Interviewer: The starting design is an antibody Fv against YknX, a putative efflux system component from Clostridium magnum.

Target: MLSMKIKKAITLPLKAIGGSEGNYYVFKNNNGVAKKQTITTGEISGDIVEIKSGVKDGESVITTNVGNLQDGDGVKVVTE

Starting design: VH: EVQLVQSGPELKKPGASVKVSCKASGYDFTEYALNWVRQAPGQGLEWMGWILTWTGTPTYADDFKGRFVFSLDTSVSTAYLQISSLKAEDTAVYYCERLARYRNWGQGTLVTVSS VL: DIQVTQSPSSLSASVGDRVTITCITSTDVDTSVNWYQQKPGKVPKLLISGASTLQPGVPSRFSGSGSGTDFTLTISSLQPEDVATYYCLQFDFSSWTFGQGTKVEIK

Predicted starting complex, target first:
Amino acid sequence: MLSMKIKKAITLPLKAIGGSEGNYYVFKNNNGVAKKQTITTGEISGDIVEIKSGVKDGESVITTNVGNLQDGDGVKVVTE
Amino acid sequence: EVQLVQSGPELKKPGASVKVSCKASGYDFTEYALNWVRQAPGQGLEWMGWILTWTGTPTYADDFKGRFVFSLDTSVSTAYLQISSLKAEDTAVYYCERLARYRNWGQGTLVTVSS
Amino acid sequence: DIQVTQSPSSLSASVGDRVTITCITSTDVDTSVNWYQQKPGKVPKLLISGASTLQPGVPSRFSGSGSGTDFTLTISSLQPEDVATYYCLQFDFSSWTFGQGTKVEIK
Repeated sequence: MLSMKIKKAITLPLKAIGGSEGNYYVFKNNNGVAKKQTITTGEISGDIVEIKSGVKDGESVITTNVGNLQDGDGVKVVTE
Repeated sequence: EVQLVQSGPELKKPGASVKVSCKASGYDFTEYALNWVRQAPGQGLEWMGWILTWTGTPTYADDFKGRFVFSLDTSVSTAYLQISSLKAEDTAVYYCERLARYRNWGQGTLVTVSS
Repeated sequence: DIQVTQSPSSLSASVGDRVTITCITSTDVDTSVNWYQQKPGKVPKLLISGASTLQPGVPSRFSGSGSGTDFTLTISSLQPEDVATYYCLQFDFSSWTFGQGTKVEIK
């Protein structure tokens, strides 16, 4: 008999993800300062991307204007 | 051209207060946070914290929670560092830095604390 | 707090030498390390961002590498104008730390 725990998937909108295959990243919001975080991805369903590694439940991730951010930038961003 | 122009050197006695200014020009002041960094004579760089210019919310490094206060006057695009109860070990050059892609630095403000 | 150990603390080398400076962090910081140059009497200048990204106007003899805890700044052929103190900065979430600096001199 197999048993399994239901594992919560962490998902993010596709617009939050920068980079290219093998080199994906997001920016975490560090009290208004962007922190670049390398991630690995899983399933993509519509505009939603499963995150396998790099982001934990409850962490703040920047979802707008990601293409204009660099690691350590203190830029005013609008979150949705 | 982005510029951060800091106030001139200060000579203070222990126990006094000082307020260093950092006047920004060449960009929208409230779009970028400002970092504060100090350097004691002959010593390395030390991160003090940053301030979000769109909210006025500061973040301080642990060693700078207390006597050090970051503030702003957005009407004149200026950030301030106030140091109270000055000690001799506060003698240093204090820099402001814009936390943008290429990092812009003020010229530094020497604060000297001596009897 | 994250500890940052920079080595060596100073070095003296000849023009044309390859120079290597290392920065070790006590905790994994991914690629969130910057390298700064400070020439005598001048303000610091960002050379390398995010461990390996060369900033505009910085000569190509400068390069950076590393991720996790071990980071390296390399000057492939030291020039007289490279006399300076070099600092790494780790900028992990909520706590930023400079290394103690590496003073580079010409023999």

How does it sit?

Designer: All structures and binding effects here are computed, not measured. Numbering is sequential along each chain, and binder residues carry VH or VL.

VH lies along a target loop, pairing backbone to backbone with G74 through VH A33 and VH L99, and with K76 through VH E31. VH R103 forms a salt bridge with target D73. VL meets the same loop at D71 and G72, and a target strand at K35 and T38. This is our first template, the best design so far, on which each trial builds.

Interviewer: VH L99 makes that backbone bond to target G74. Does VH L99E leave affinity intact?

Designer: No, predicted affinity drops sharply, and no reliable pose emerges. A carboxylate is probably unwelcome so near target D73.

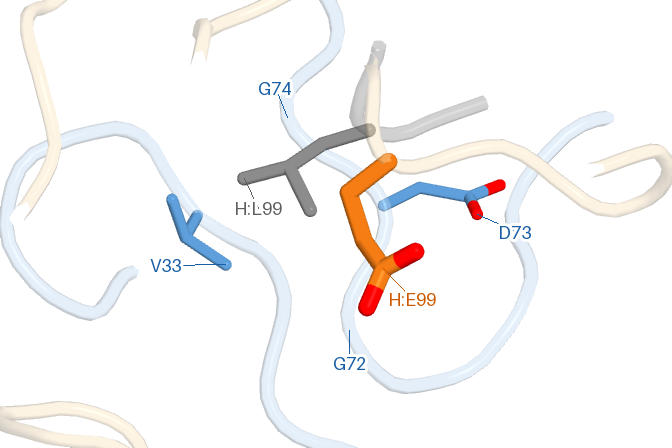
VH L99E overlaid on the template's pose near target G72, D73 and G74, with the old side chain gray, the new one orange and target residues blue. Here and below, any dashes link polar atoms that lie close in one sampled model; some don't hold up in repeat predictions, and the text doesn't count them.

Interviewer: VH L52 rests against target G32. Does the VH L52F variant lose affinity?

Designer: Yes, the predicted loss is large, and the binder's placement becomes uncertain. A rigid ring may not fit so close to the target backbone.

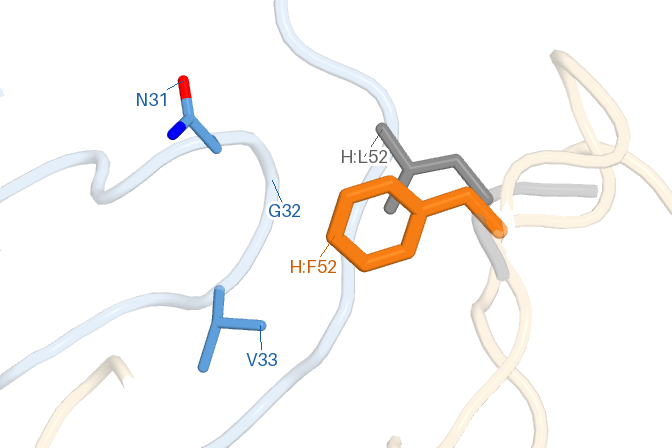
VH L52F beside target N31, G32 and V33.

Interviewer: VL D30 hydrogen-bonds to the side chain and backbone of target T38. True or false: with VL D30G, the binder no longer binds as well as the template.

Designer: False; it is predicted to bind about as well. Glycine makes no lasting contact, but VH L52 gains target N31 and VH W54 gains G32, perhaps compensating. The template keeps aspartate.

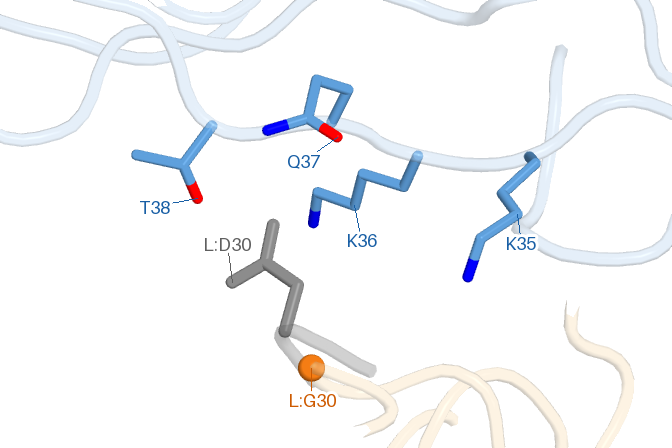
VL D30G beside target K35 to T38.

Interviewer: VL V29 only grazes target K35. Characterise the outcome of VL V29A.

Designer: Improved predicted binding, so it joins the template. Alanine is just as peripheral, but VL D30 gains a hydrogen bond to target Q37 and VL S32 one to the K36 backbone, while VL D92 loses its K35 salt bridge. The smaller residue may let its loop settle differently.

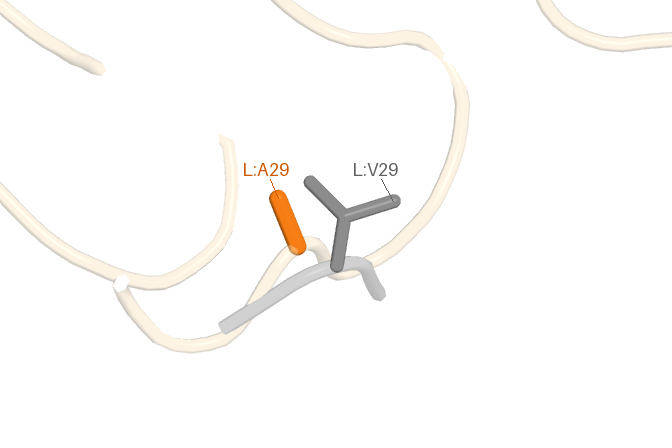
VL V29A, with no target residue close enough to draw.

Interviewer: In this template VL Q55 hydrogen-bonds to target Q70. Does binding survive VL Q55T intact?

Designer: No, predicted binding weakens greatly, with no dependable pose. Threonine is also polar, but probably too short to reach Q70.

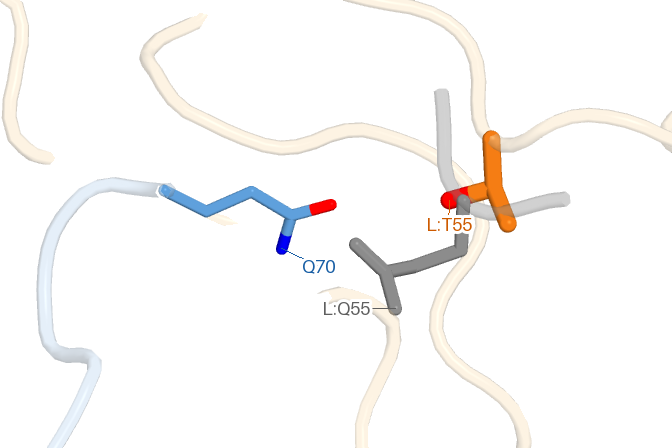
VL Q55T beside target Q70.

Interviewer: VH E31 pairs with the target K76 backbone, while VH R103 bridges to D73 and bonds to the D71 and G72 backbone. Does VH E31R/R103F leave affinity intact?

Designer: No, computed affinity falls steeply, and the complex is unresolved. Phenylalanine cannot replace arginine's polar bonds, and the new arginine might repel K76, but this trial cannot separate the two.

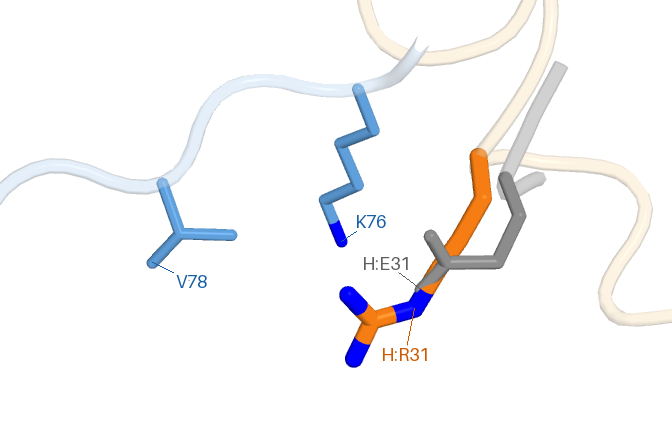
VH E31R overlaid on the template's pose near target K76 and V78.

Interviewer: VH W50 lies against target V33, and VL F91 against D71 and G72. Does the VH W50T/VL F91L variant lose affinity?

Designer: No, it gains predicted affinity, and both edits carry forward. The smaller residues only brush the target, while VH W54 now contacts G32 and VH R101 contacts N68. Less bulk may let neighbouring loops seat better, though neither edit alone can take the credit here.

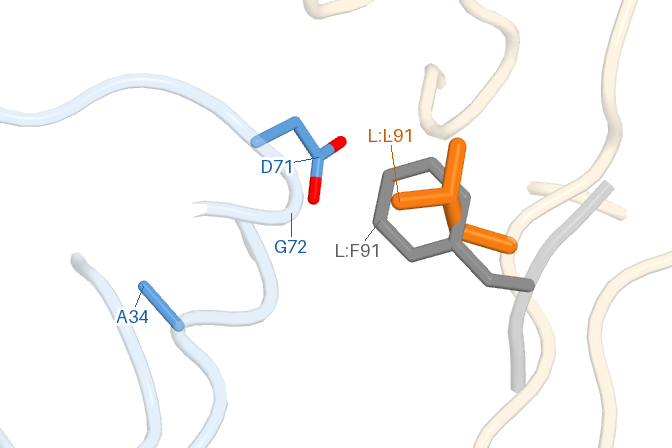
VL F91L beside target A34, D71 and G72.

Interviewer: VH L52 touches target G32, and VL F93 touches K28, N30 and K35. True or false: with VH L52Y/VL F93Y, binding falls short of the template's.

Designer: True, it is predicted to bind less well. The pose shifts, with VH Y52 bonding to target N29 and VL Y93 to the G58 backbone, and backbone bonds to G74 and K76 are lost. The new hydroxyls may favor partners that pull the binder out of register.

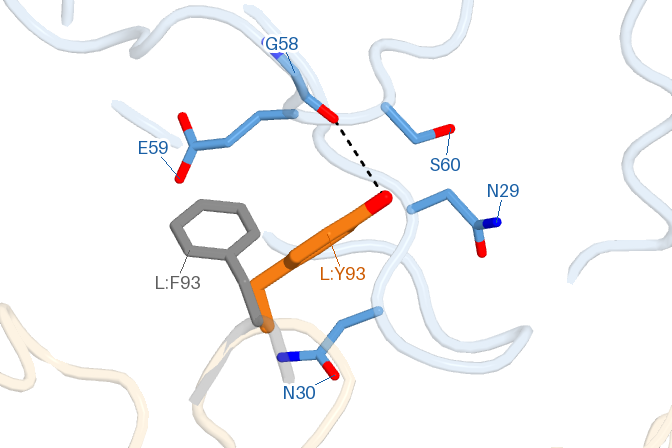
VL F93Y near target N30, G58, E59 and S60, with the template overlaid on the new pose.

Interviewer: VL S32 hydrogen-bonds to target K35, K36 and D71, and VL F93 still sits against K28, N30 and K35. Characterise the outcome of VL S32D/F93E.

Designer: Severely impaired binding is predicted. In a shifted pose, VL D32 touches K35 without serine's hydrogen bonds, VL E93 lands near target E59, and backbone bonds to G74 and K76 break. Charge repulsion plausibly contributes, though either edit could be responsible.

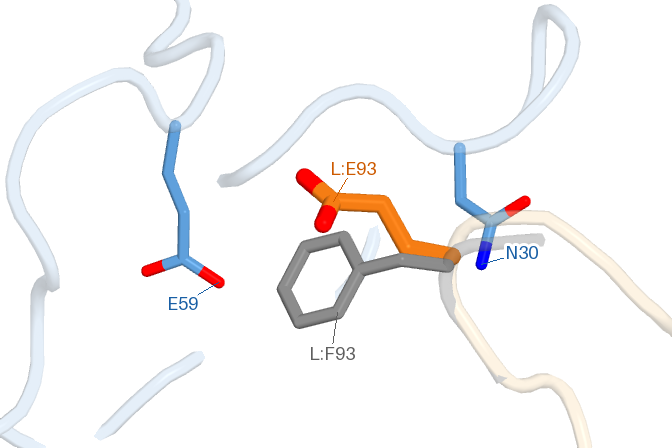
VL F93E near target N30 and E59, with the template overlaid on the new pose.

Interviewer: VH R103 holds target D71, G72 and D73. Does binding survive VH R103Q alone?

Designer: No, modelled binding weakens drastically, leaving no trustworthy pose. Glutamine can donate hydrogen bonds, but, like phenylalanine, lacks arginine's charge and reach, which this acidic loop appears to need.

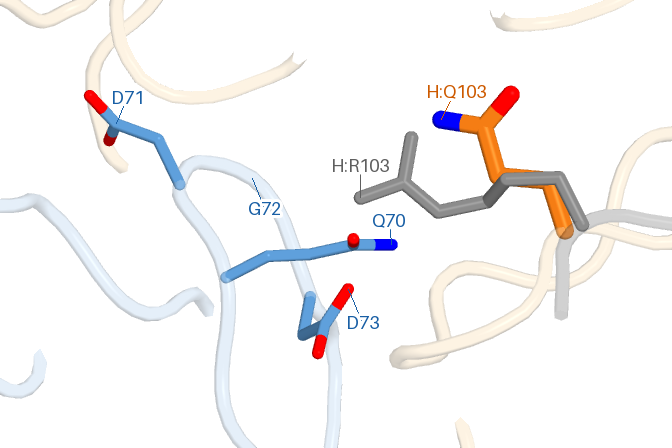
VH R103Q overlaid on the template's pose near target Q70 to D73.

Interviewer: VL G50 scarcely reaches target K36 and D71. Does VL G50W leave affinity intact?

Designer: No, expected affinity drops heavily. Tryptophan presses against both residues, but VL D30 loses target T38 and VH L99 loses D73. The ring may act as a wedge, adding local contact while disturbing the wider fit.

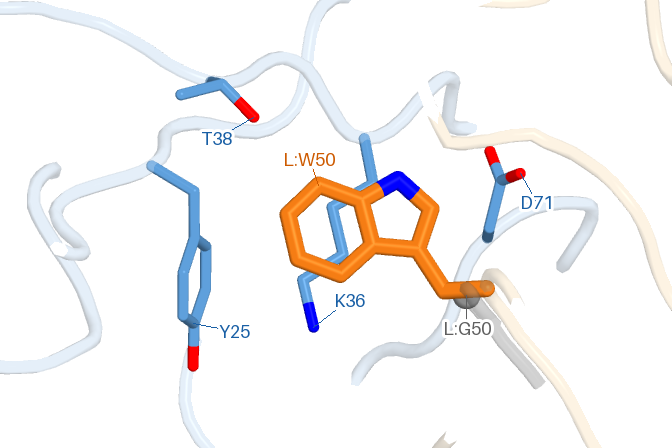
VL G50W among target Y25, K36, T38 and D71.

Interviewer: VH Y32 leans on target V75, and VL D30 bonds to T38. Does the VH Y32D/VL D30E variant lose affinity?

Designer: Yes, a large loss is predicted. VL E30 keeps T38 and also bonds to Q37, but VH D32 only skims G74, and VH E31 and VH A33 lose their backbone bonds. That points toward the missing tyrosine, without isolating it.

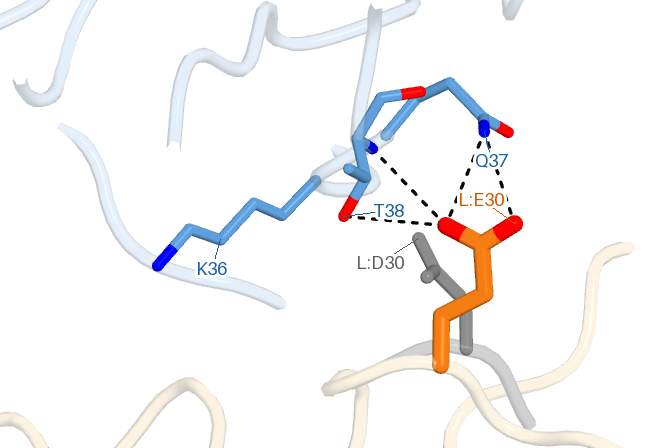
VL D30E beside target K36, Q37 and T38.

Interviewer: VL N34 hydrogen-bonds to the target D71 backbone. True or false: VL N34Y binds less well than the template.

Designer: False; it is predicted to bind better, and becomes the template. Tyrosine keeps that bond, adds others to the D71 side chain and G72 backbone, and rests against D71. Its length and hydroxyl seem to engage more of the loop than asparagine can.

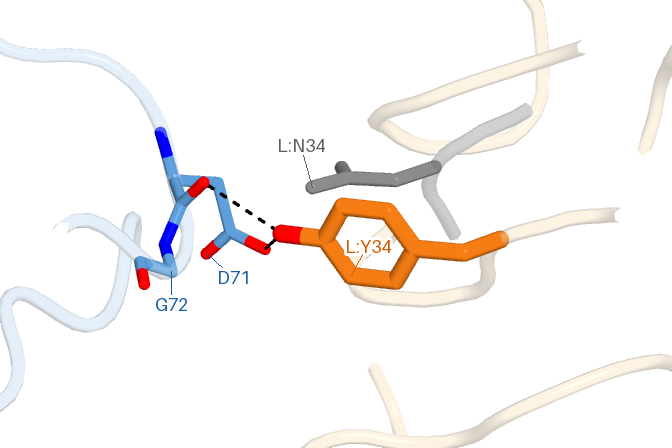
VL N34Y beside target D71 and G72.

Interviewer: VH L52 now touches target N31 and G32, and VH L99 both touches and bonds to G74. Characterise the outcome of VH L52F/L99G.

Designer: Greatly impaired predicted binding, with no convincing placement. VH L52F is already damaging alone in an earlier template, so glycine's share is unclear, though it could loosen its loop.

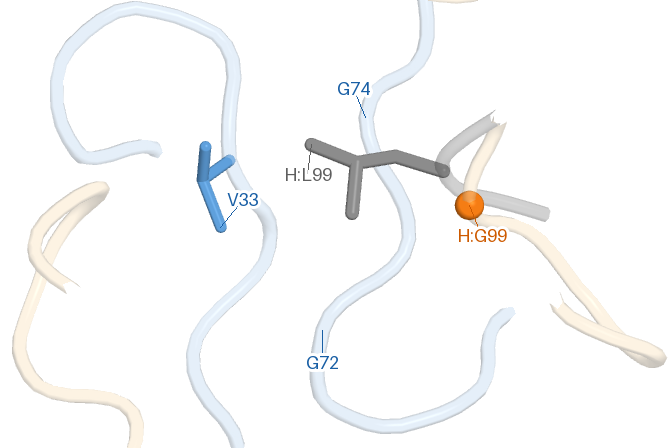
VH L99G overlaid on the template's pose near target V33, G72 and G74.

Interviewer: VH T50 has no stable target contact. Does binding survive the reversion VH T50W intact?

Designer: No, predicted binding weakens markedly. Tryptophan contacts target N30 and V33 and bonds to the N31 backbone, but VH W54 loses its packing against G32, and VH L99 against G74. This isolates VH position 50: in this template the smaller residue is favored, probably because it lets its neighbours close in.

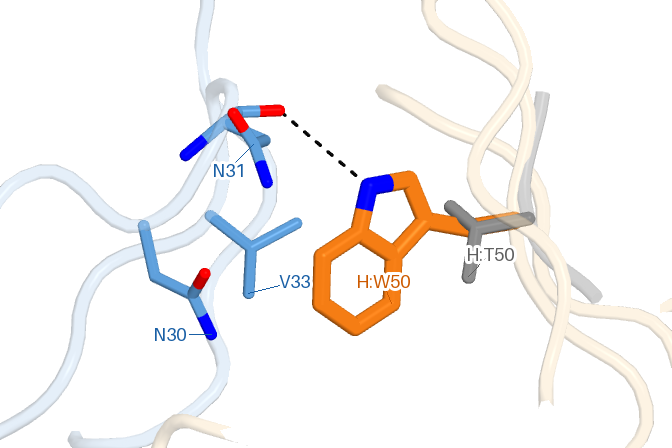
VH T50W beside target N30, N31 and V33.

Interviewer: VL Y34 bonds to target D71 and G72. Does VL Y34R leave affinity intact?

Designer: No, computed affinity is far lower. Arginine keeps the D71 backbone bond and touches G72, but loses tyrosine's other bonds, and VH R103 loses its own bond to D71. Shape apparently matters more here than complementary charge.

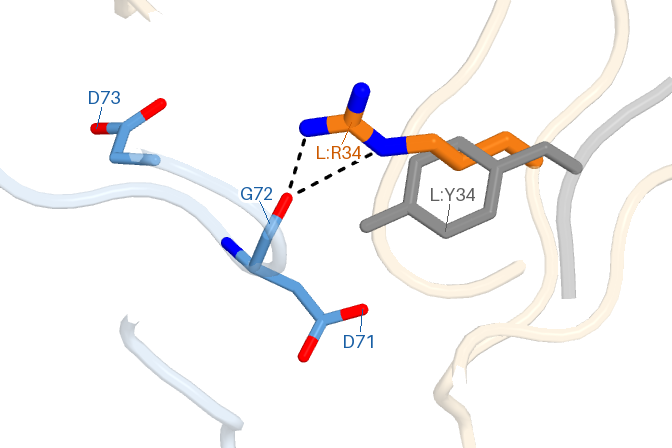
VL Y34R beside target D71, G72 and D73.

Interviewer: VL S94 sits against target N30 and V33. Does the VL S94H variant lose affinity?

Designer: Yes, predicted affinity declines. The histidine's backbone bonds to target N31, the pose shifts, and VH Y32 and VH A33 lose V75 and G74 respectively. The larger side chain may not fit the earlier arrangement.

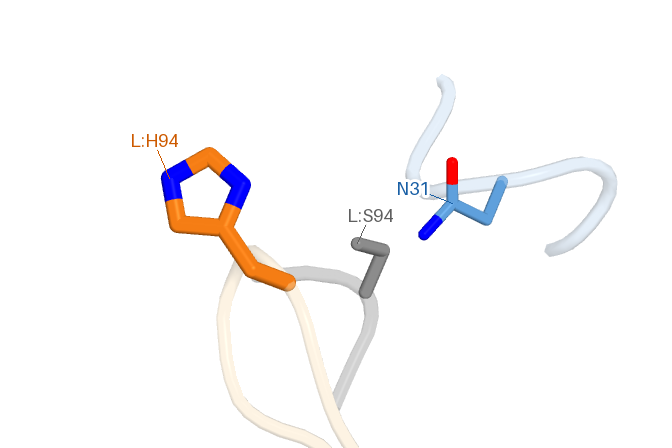
VL S94H near target N31, with the template overlaid on the new pose.

Interviewer: Which design is best overall?

Designer: The one carrying VH W50T and VL V29A/N34Y/F91L. It is predicted to bind far better than the start, with a confidently modelled interface.

Its sequence: VH: EVQLVQSGPELKKPGASVKVSCKASGYDFTEYALNWVRQAPGQGLEWMGTILTWTGTPTYADDFKGRFVFSLDTSVSTAYLQISSLKAEDTAVYYCERLARYRNWGQGTLVTVSS VL: DIQVTQSPSSLSASVGDRVTITCITSTDADTSVYWYQQKPGKVPKLLISGASTLQPGVPSRFSGSGSGTDFTLTISSLQPEDVATYYCLQLDFSSWTFGQGTKVEIK

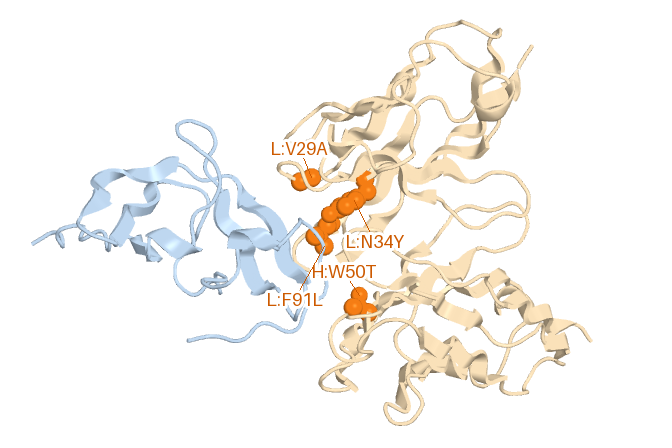
The final complex, with the target pale blue, the binder pale orange and side chains that differ from the start as orange spheres.

Interviewer: What does this target want from a binder?

Designer: The predictions favor a close fit along the target loop from Q70 to K76. VH E31, VH A33 and VH L99 supply backbone pairing, flanked by aromatic packing from VH Y32 and VH W54. The acidic stretch prefers arginine at VH 103 and tyrosine at VL 34, and glutamine does better than threonine at VL 55.

They also favor small residues at VH 50, VL 29, VL 50 and VL 94, and leucine at VH 52. Leucine at VL 91 is compatible but untested alone, while VL D30's bonds appear dispensable, at least in the starting design. Avoid new acids near target D71, D73 or E59, and bulky rings that gain local contacts at the expense of the fit along that loop.